# A nanobody against the ribonuclease P protein component

A phenylalanine ends a helix just before a lysine-rich loop in the ribonuclease P protein component from Bacteroidota, the target of this nanobody design. Every structure and binding effect described here was predicted by computation, not measured.

Target sequence: MGISHTFHKLEKLSHKASIDSIFQKKGKSIYRSPVLLAYYKTELETPYPCQLMVSVGKRKFKKAVDRNRIKRQITDIYRRQKHRIYAAVGTDDKYAIGILFLGKTHPSHEDLEKKIISCFDEFIKLLSND

Starting nanobody: QVQLQESGGGLVEAGGSLRLSCLGSGLISSILIVGWFRQAPGKEREFVASIVITGDITNYADSVKGRFTISRDNAKNTVYLQMSSLKPEDTAVYYCAGLTSSGTNVWGQGTQVTVSS

The predicted pose of the binder on its target:
């Protein structure tokens, strides 16, 4: 029986491990308010080039259902972008990626998509300059 | 172009408290995440706590959860680490570090914390 590993493994990247590794492994970030994309090169136990973690702050969104709605929006946008991200990363390296939503109100899907795409456009540009 | 400076370290008895400060200067608007790290003699530097400056997301190492609190005061360009219920194993040089919008890290020079038993 085939088992999908894509979302299972992407959801397991802890927020704490991602931040710790940014500082210690010379990780980088890209900010397009209200979206912060953080990333670093690392070994990952996955067949895919990247693992994703998504975080939404509890102070502005106290109900889990509201935070989960935003997380689902971000994950949906990521799924549409991941083919070009994987192509840019290639086969030799793996990246841990965190997307943090820092906004105060529910975003429209369109506005959120623009900001996330802009973050990944810059991410891909920076990879080609390495 | 951005600089971080720790202060507030010192000698304190076990069970006591200290508050560390991480003061930013220069192009501080570029700092997105501030982290506290510590290094005891003969050990690797380890993560303590972090705060995302533009939001309210904080994280703590398991060894300090419930005892340490990270916070910020944007008016003073300062991030604090309030340390309570201190133990001798908390003895270390404490560093603050900032992740900037350009993707580089900035580190302070460190402040010594010594917890006597």
């Amino acid at each position: 029986m085939g088992i999908s590993h894509t979302f299972h493994k992407l959801e397991k990247l802890s927020h704490k491990a991602s931040i710790d590794s940014i500082f210690q492994k010379k990780g980088k970030s890209i900010y397009r308010s209200p979206v912060l994309l953080a990333y670093y090169k690392t070994e990952l136990e996955t067949p895919y080039p990247c693992q994703l973690m998504v975080s939404v702050g509890k102070r502005k969104f106290k109900k889990a259902v509201d935070r989960n709605r935003i997380k689902r929006q971000i994950t949906d946008i990521y799924r549409r972008q991941k083919h070009r991200i994987y192509a840019a990363v290639g086969t030799d390296d793996k990246y841990a990626i965190g997307i943090l939503f820092l906004g105060k109100t529910h975003p429209s899907h369109e506005d959120l998509e623009k900001k996330i795409i802009s973050c990944f456009d810059e991410f891909i540009k920076l990879l080609s300059n390495d | 172009q951005v600089q971080l400076q720790e202060s507030g370290g010192g000698l304190v008895e076990a069970g006591g408290s200290l508050r560390l400060s991480c003061l930013g200067s220069g192009l501080i608007s570029s700092i997105l995440i501030v982290g506290w790290f510590r290094q005891a003699p003969g050990k690797e530097r380890e993560f303590v706590a972090s705060i995302v400056i533009t939001g309210d997301i904080t994280n703590y190492a398991d060894s300090v959860k419930g005892r340490f609190t990270i916070s910020r005061d944007n008016a003073k360009n300062t991030v604090y680490l309030q340390m309570s219920s201190l133990k001798p194993e908390d003895t270390a040089v404490y560093y603050c570090a900032g992740l900037t919008s350009s993707g580089t890290n900035v580190w302070g020079q460190g402040t010594q914390v010594t917890v006597s038993s």

Numbering is sequential along each chain, not by an antibody scheme. Each step altered the parent sequence, meaning the best nanobody so far, and was compared with it.

## The CDR2 and CDR3 loops

Step 1 changed D to Y at position 56 in CDR2. The starting design had no reliable placement on the target, so the aspartate's contacts were unknown. Predicted affinity was lower. The variant also lacked a defined binding mode, leaving the decline unexplained.

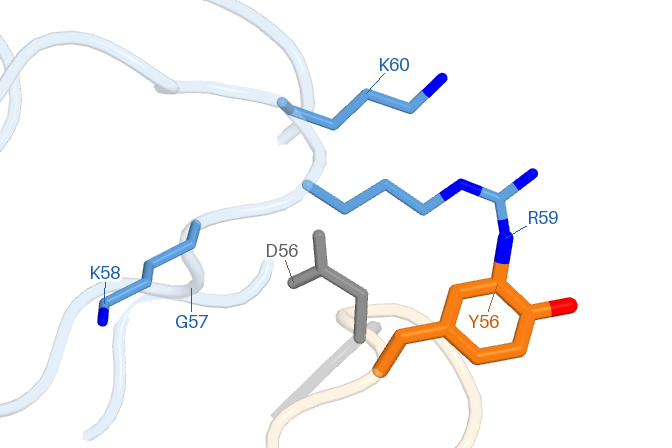
D to Y at position 56, with the old side chain gray, the new one orange and target G57, K58, R59 and K60 blue. Dashes in these pictures mark polar contacts in a single prediction; a bond that most other predictions lack is treated as absent in the text.

Step 2 combined S to Q at position 50, also in CDR2, with D to Y at position 56; neither original residue had known contacts. The pair underperformed in silico. Again, no dependable complex emerged to suggest why.

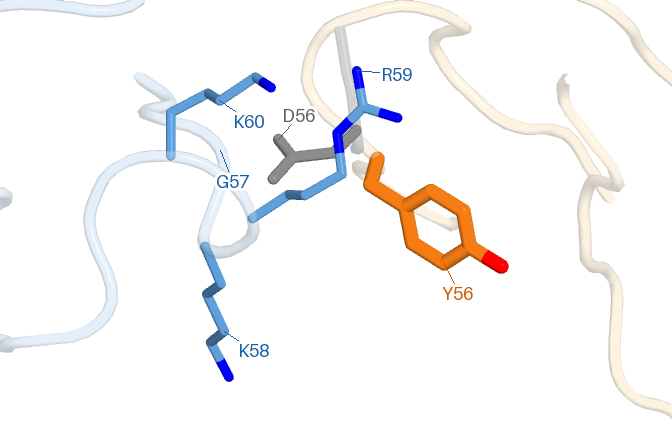
D to Y at position 56 in step 2, beside target residues G57 to K60.

Step 3 changed T to I at position 100 in CDR3, where the threonine's contacts were likewise unknown. Predicted binding was stronger, and the replacement was kept. The nanobody now had a defined placement, although I100 only grazed target S29. So little contact cannot explain the gain; isoleucine may have favored a useful loop conformation.

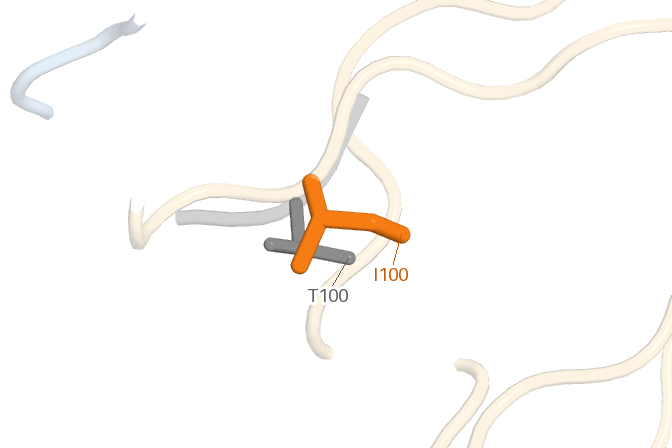
T to I at position 100, with no target residue near enough to draw.

Step 4 changed I to D at position 57 in CDR2, where isoleucine had rested against target V56 and G57. The variant was expected to be a much stronger binder and became the parent sequence. D57 lay against target G57 and R59 and hydrogen-bonded to the backbone of K58 and R59. A small carboxylate probably suited this basic loop because it could accept bonds from backbone amides. The nanobody also shifted: its F47 left target D20, while its S101 and G103 formed backbone-to-backbone hydrogen bonds with target strand residues Y31 and S29, respectively.

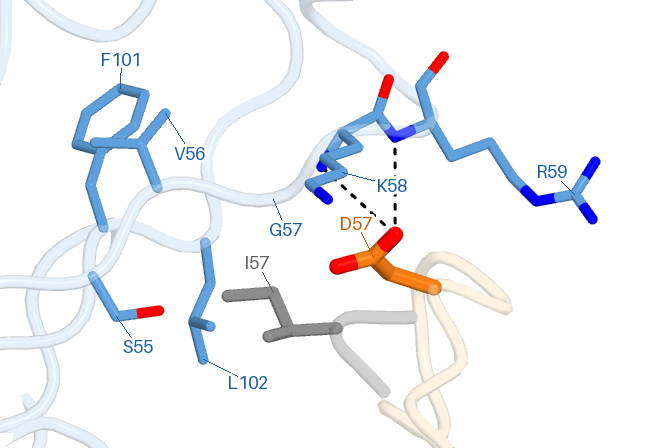
I to D at position 57, among target residues including V56, G57, K58 and R59.

Step 5 changed N to F at position 59 in CDR2, where asparagine had brushed target H15 and I19. The result was inferior by the score. F59 leaned on target G57, but binder D57 lost its bond to target K58, and binder S101 its packing against target Y31. The ring may have crowded the nearby aspartate.

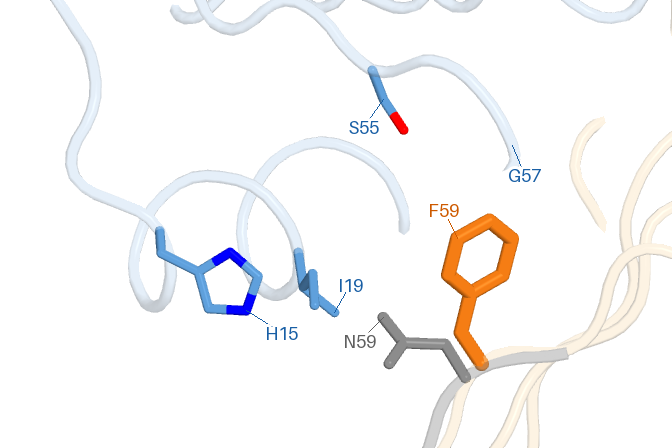
N to F at position 59, with target H15, I19, S55 and G57.

Step 6 changed I to T at position 100, removing the isoleucine that skimmed target S29. Predicted affinity was far lower, and the complex was no longer well defined. I100 stayed, apparently mattering indirectly even with D57 present.

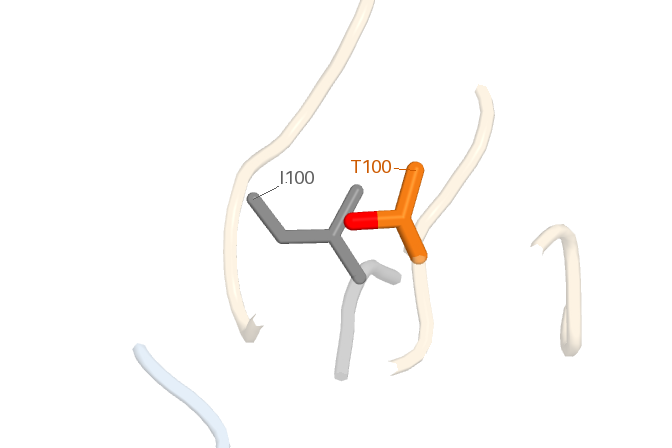
I to T at position 100, with no target residue within drawing range.

## The target's helix, lysine-rich loop and strands

Step 7 changed T to R at position 104 in CDR3, where threonine had lain against target K26. The variant underperformed badly in silico and could not be placed reliably. A long, positive side chain was plausibly repelled by target K25, K26 and K28.

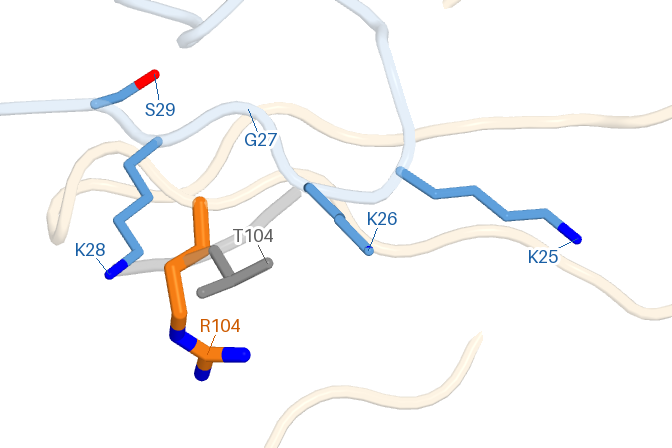
T to R at position 104, overlaid on the parent's pose near target K25, K26 and K28.

Step 8 changed L to F at position 32 in CDR1, where leucine had contacted target Y31 and L36. Predicted binding was much weaker. F32 kept both partners, but binder I33 lost target L36, and binder S101 lost its hydrogen bond and packing with target Y31. The larger ring probably pushed its neighbors off the strands.

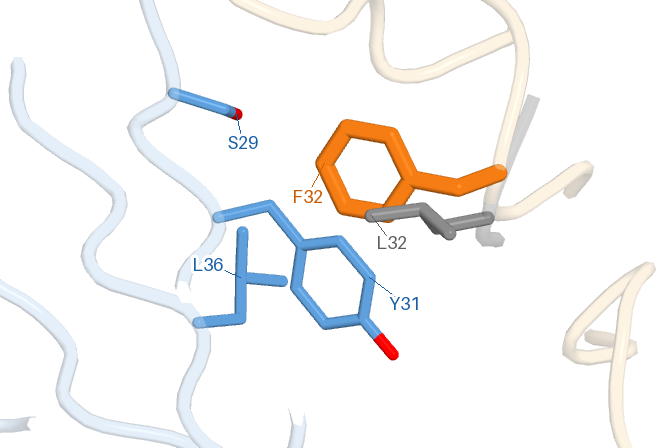
L to F at position 32, beside target S29, Y31 and L36.

Step 9 paired D to L at position 57 with T to Y at position 104. The aspartate had engaged target G57, K58 and R59, and the threonine target K26. This design was far inferior by the score, with no trustworthy placement. Leucine could not supply the aspartate's side-chain hydrogen bonds, but neither replacement was tested alone.

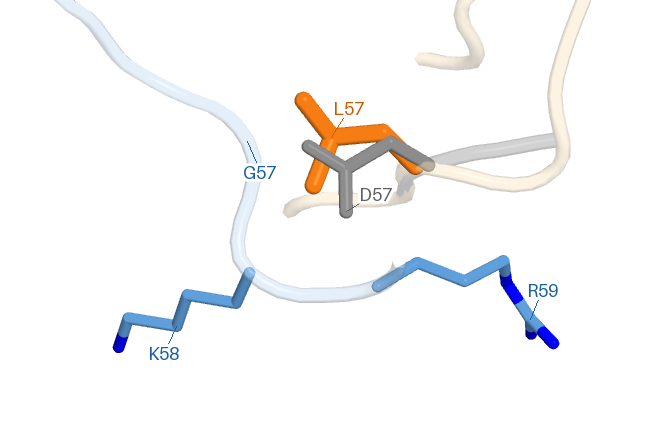
D to L at position 57, overlaid on the parent's pose beside target G57, K58 and R59.

Step 10 changed A to E at position 97 in CDR3, where alanine had sat against target F23, the phenylalanine ending the helix. The variant was expected to be a far weaker binder. No convincing complex remained, probably because a space suited to a methyl group could not bury a larger, charged side chain.

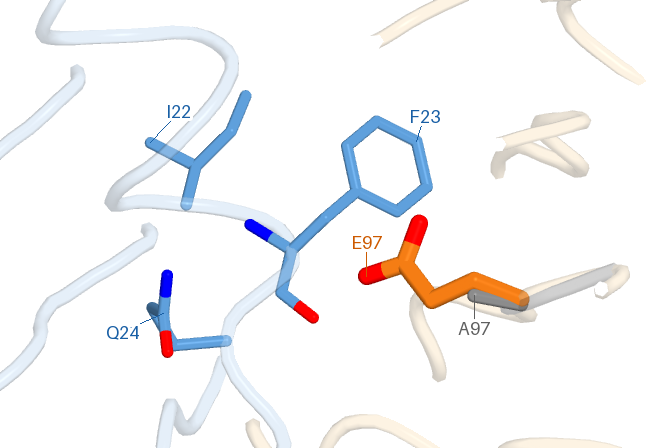
A to E at position 97, overlaid on the parent's pose with target I22, F23 and Q24.

## The CDR2 tip and the strand edge

Step 11 made two CDR2 replacements, T to S at position 54 and G to L at position 55. The threonine had no persistent contact, and the glycine had only brushed target R59 and K60. The pair outperformed the parent sequence in silico, and both were carried forward. S54 lightly touched target L102 and K104, while L55 nestled against K60, L102 and K104. Leucine plausibly suited this patch because lysine stems are also nonpolar, although the two contributions were not separated.

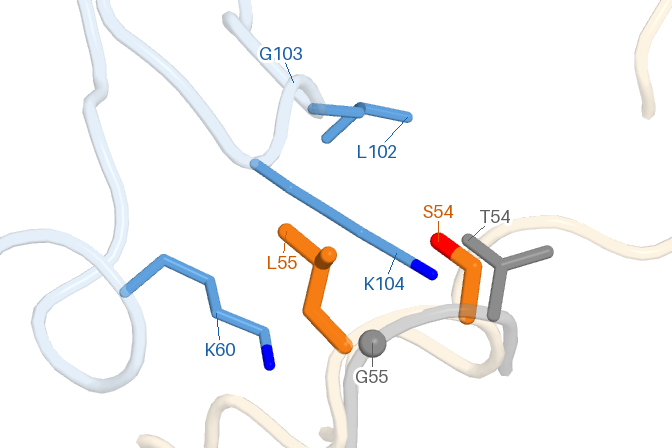
T to S at position 54 and G to L at position 55, with target K60, L102, G103 and K104.

Step 12 changed S to E at position 101 in CDR3, where serine had packed against target Y31 and shared a backbone hydrogen bond with it. Predicted affinity was much lower. E101 retained the packing but not the bond. Binder I33 traded target L36 for F23, and binder F37 and V52 lost target I19 and L102, respectively. The longer side chain may have disturbed the strand pairing and tilted the nanobody.

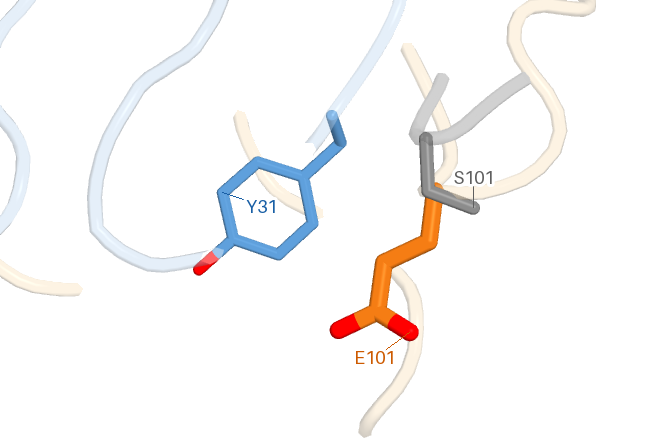
S to E at position 101, next to target Y31.

Step 13 changed D to Y at position 57, where aspartate now contacted target G57 and R59 and bonded to the R59 backbone. Predicted binding was far weaker, and the placement became uncertain. Like the isoleucine and leucine results, this suggested that the target loop preferred a compact, negative hydrogen-bond acceptor.

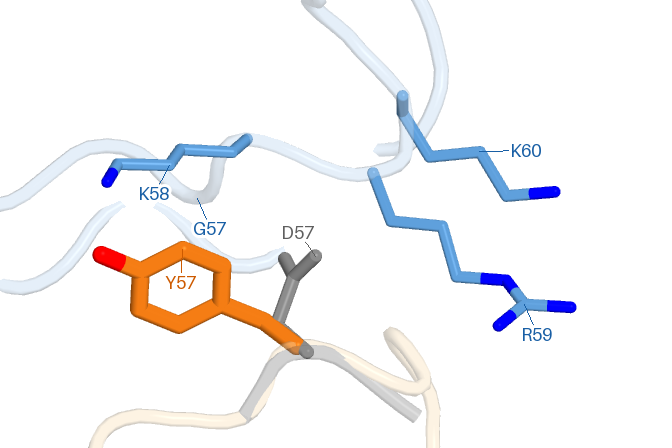
D to Y at position 57, overlaid on the parent's pose near target residues G57 to K60.

Step 14 changed V to T at position 52 in CDR2, where valine had rested on target L102. Predicted affinity was essentially unchanged, and valine was retained. T52 only grazed that leucine, suggesting that a similarly shaped residue could loosen this contact at little cost.

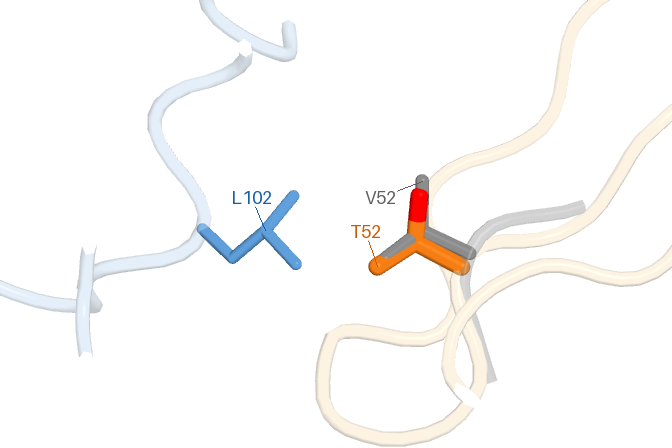
V to T at position 52, beside target L102.

## The end of the helix

Step 15 changed N to Y at position 105 in CDR3. Asparagine had hydrogen-bonded to the backbone of target I22, F23 and Q24, packed against F23 and G27, and paired its own backbone with G27. The variant underperformed greatly in silico. Y105 contacted target I22, F23 and G27 but bonded only to G27. Binder F37, F47 and L99 gained contacts, while binder L32 and I33 lost target L36 and binder F37 lost target I19. Asparagine's small amide had probably capped the helix in a way tyrosine could not.

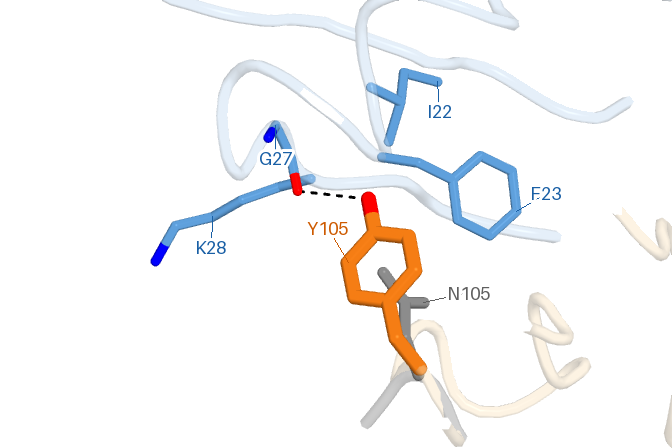
N to Y at position 105, with the parent overlaid on the variant's pose near target I22, F23, G27 and K28.

## The whole interface

The best design came from step 11 and carried S54, L55, D57 and I100. It had a confidently modelled interface and was expected to be a far stronger binder than the start.

Final nanobody: QVQLQESGGGLVEAGGSLRLSCLGSGLISSILIVGWFRQAPGKEREFVASIVISLDDTNYADSVKGRFTISRDNAKNTVYLQMSSLKPEDTAVYYCAGLISSGTNVWGQGTQVTVSS

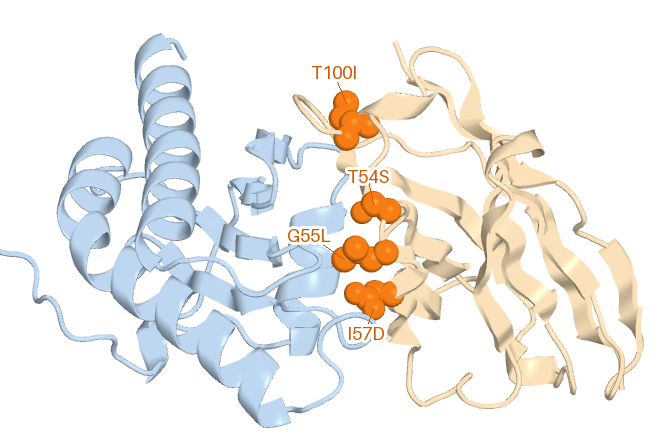
The final complex, with the target pale blue, the binder pale orange and side chains differing from the start as orange spheres.

The predictions favored nonpolar cover for target I19, I22, F23 and L36, supplied by binder L32, I33, F37, F47, L99, W107 and a small A97. Around that patch they favored hydrogen bonds to the target backbone: a compact amide at binder position 105, a carboxylate at 57, and strand pairing through S101 and G103. Isoleucine was preferred at 100, as was the pair S54 and L55, while position 52 tolerated threonine.

They disfavored aromatic replacements at binder positions 32, 57, 59 and 105, tyrosine at 56 in the starting design, and arginine at 104. Glutamate at 97 or 101 also fared poorly, so even on this basic target, added negative charge was favored only where it fitted the local backbone.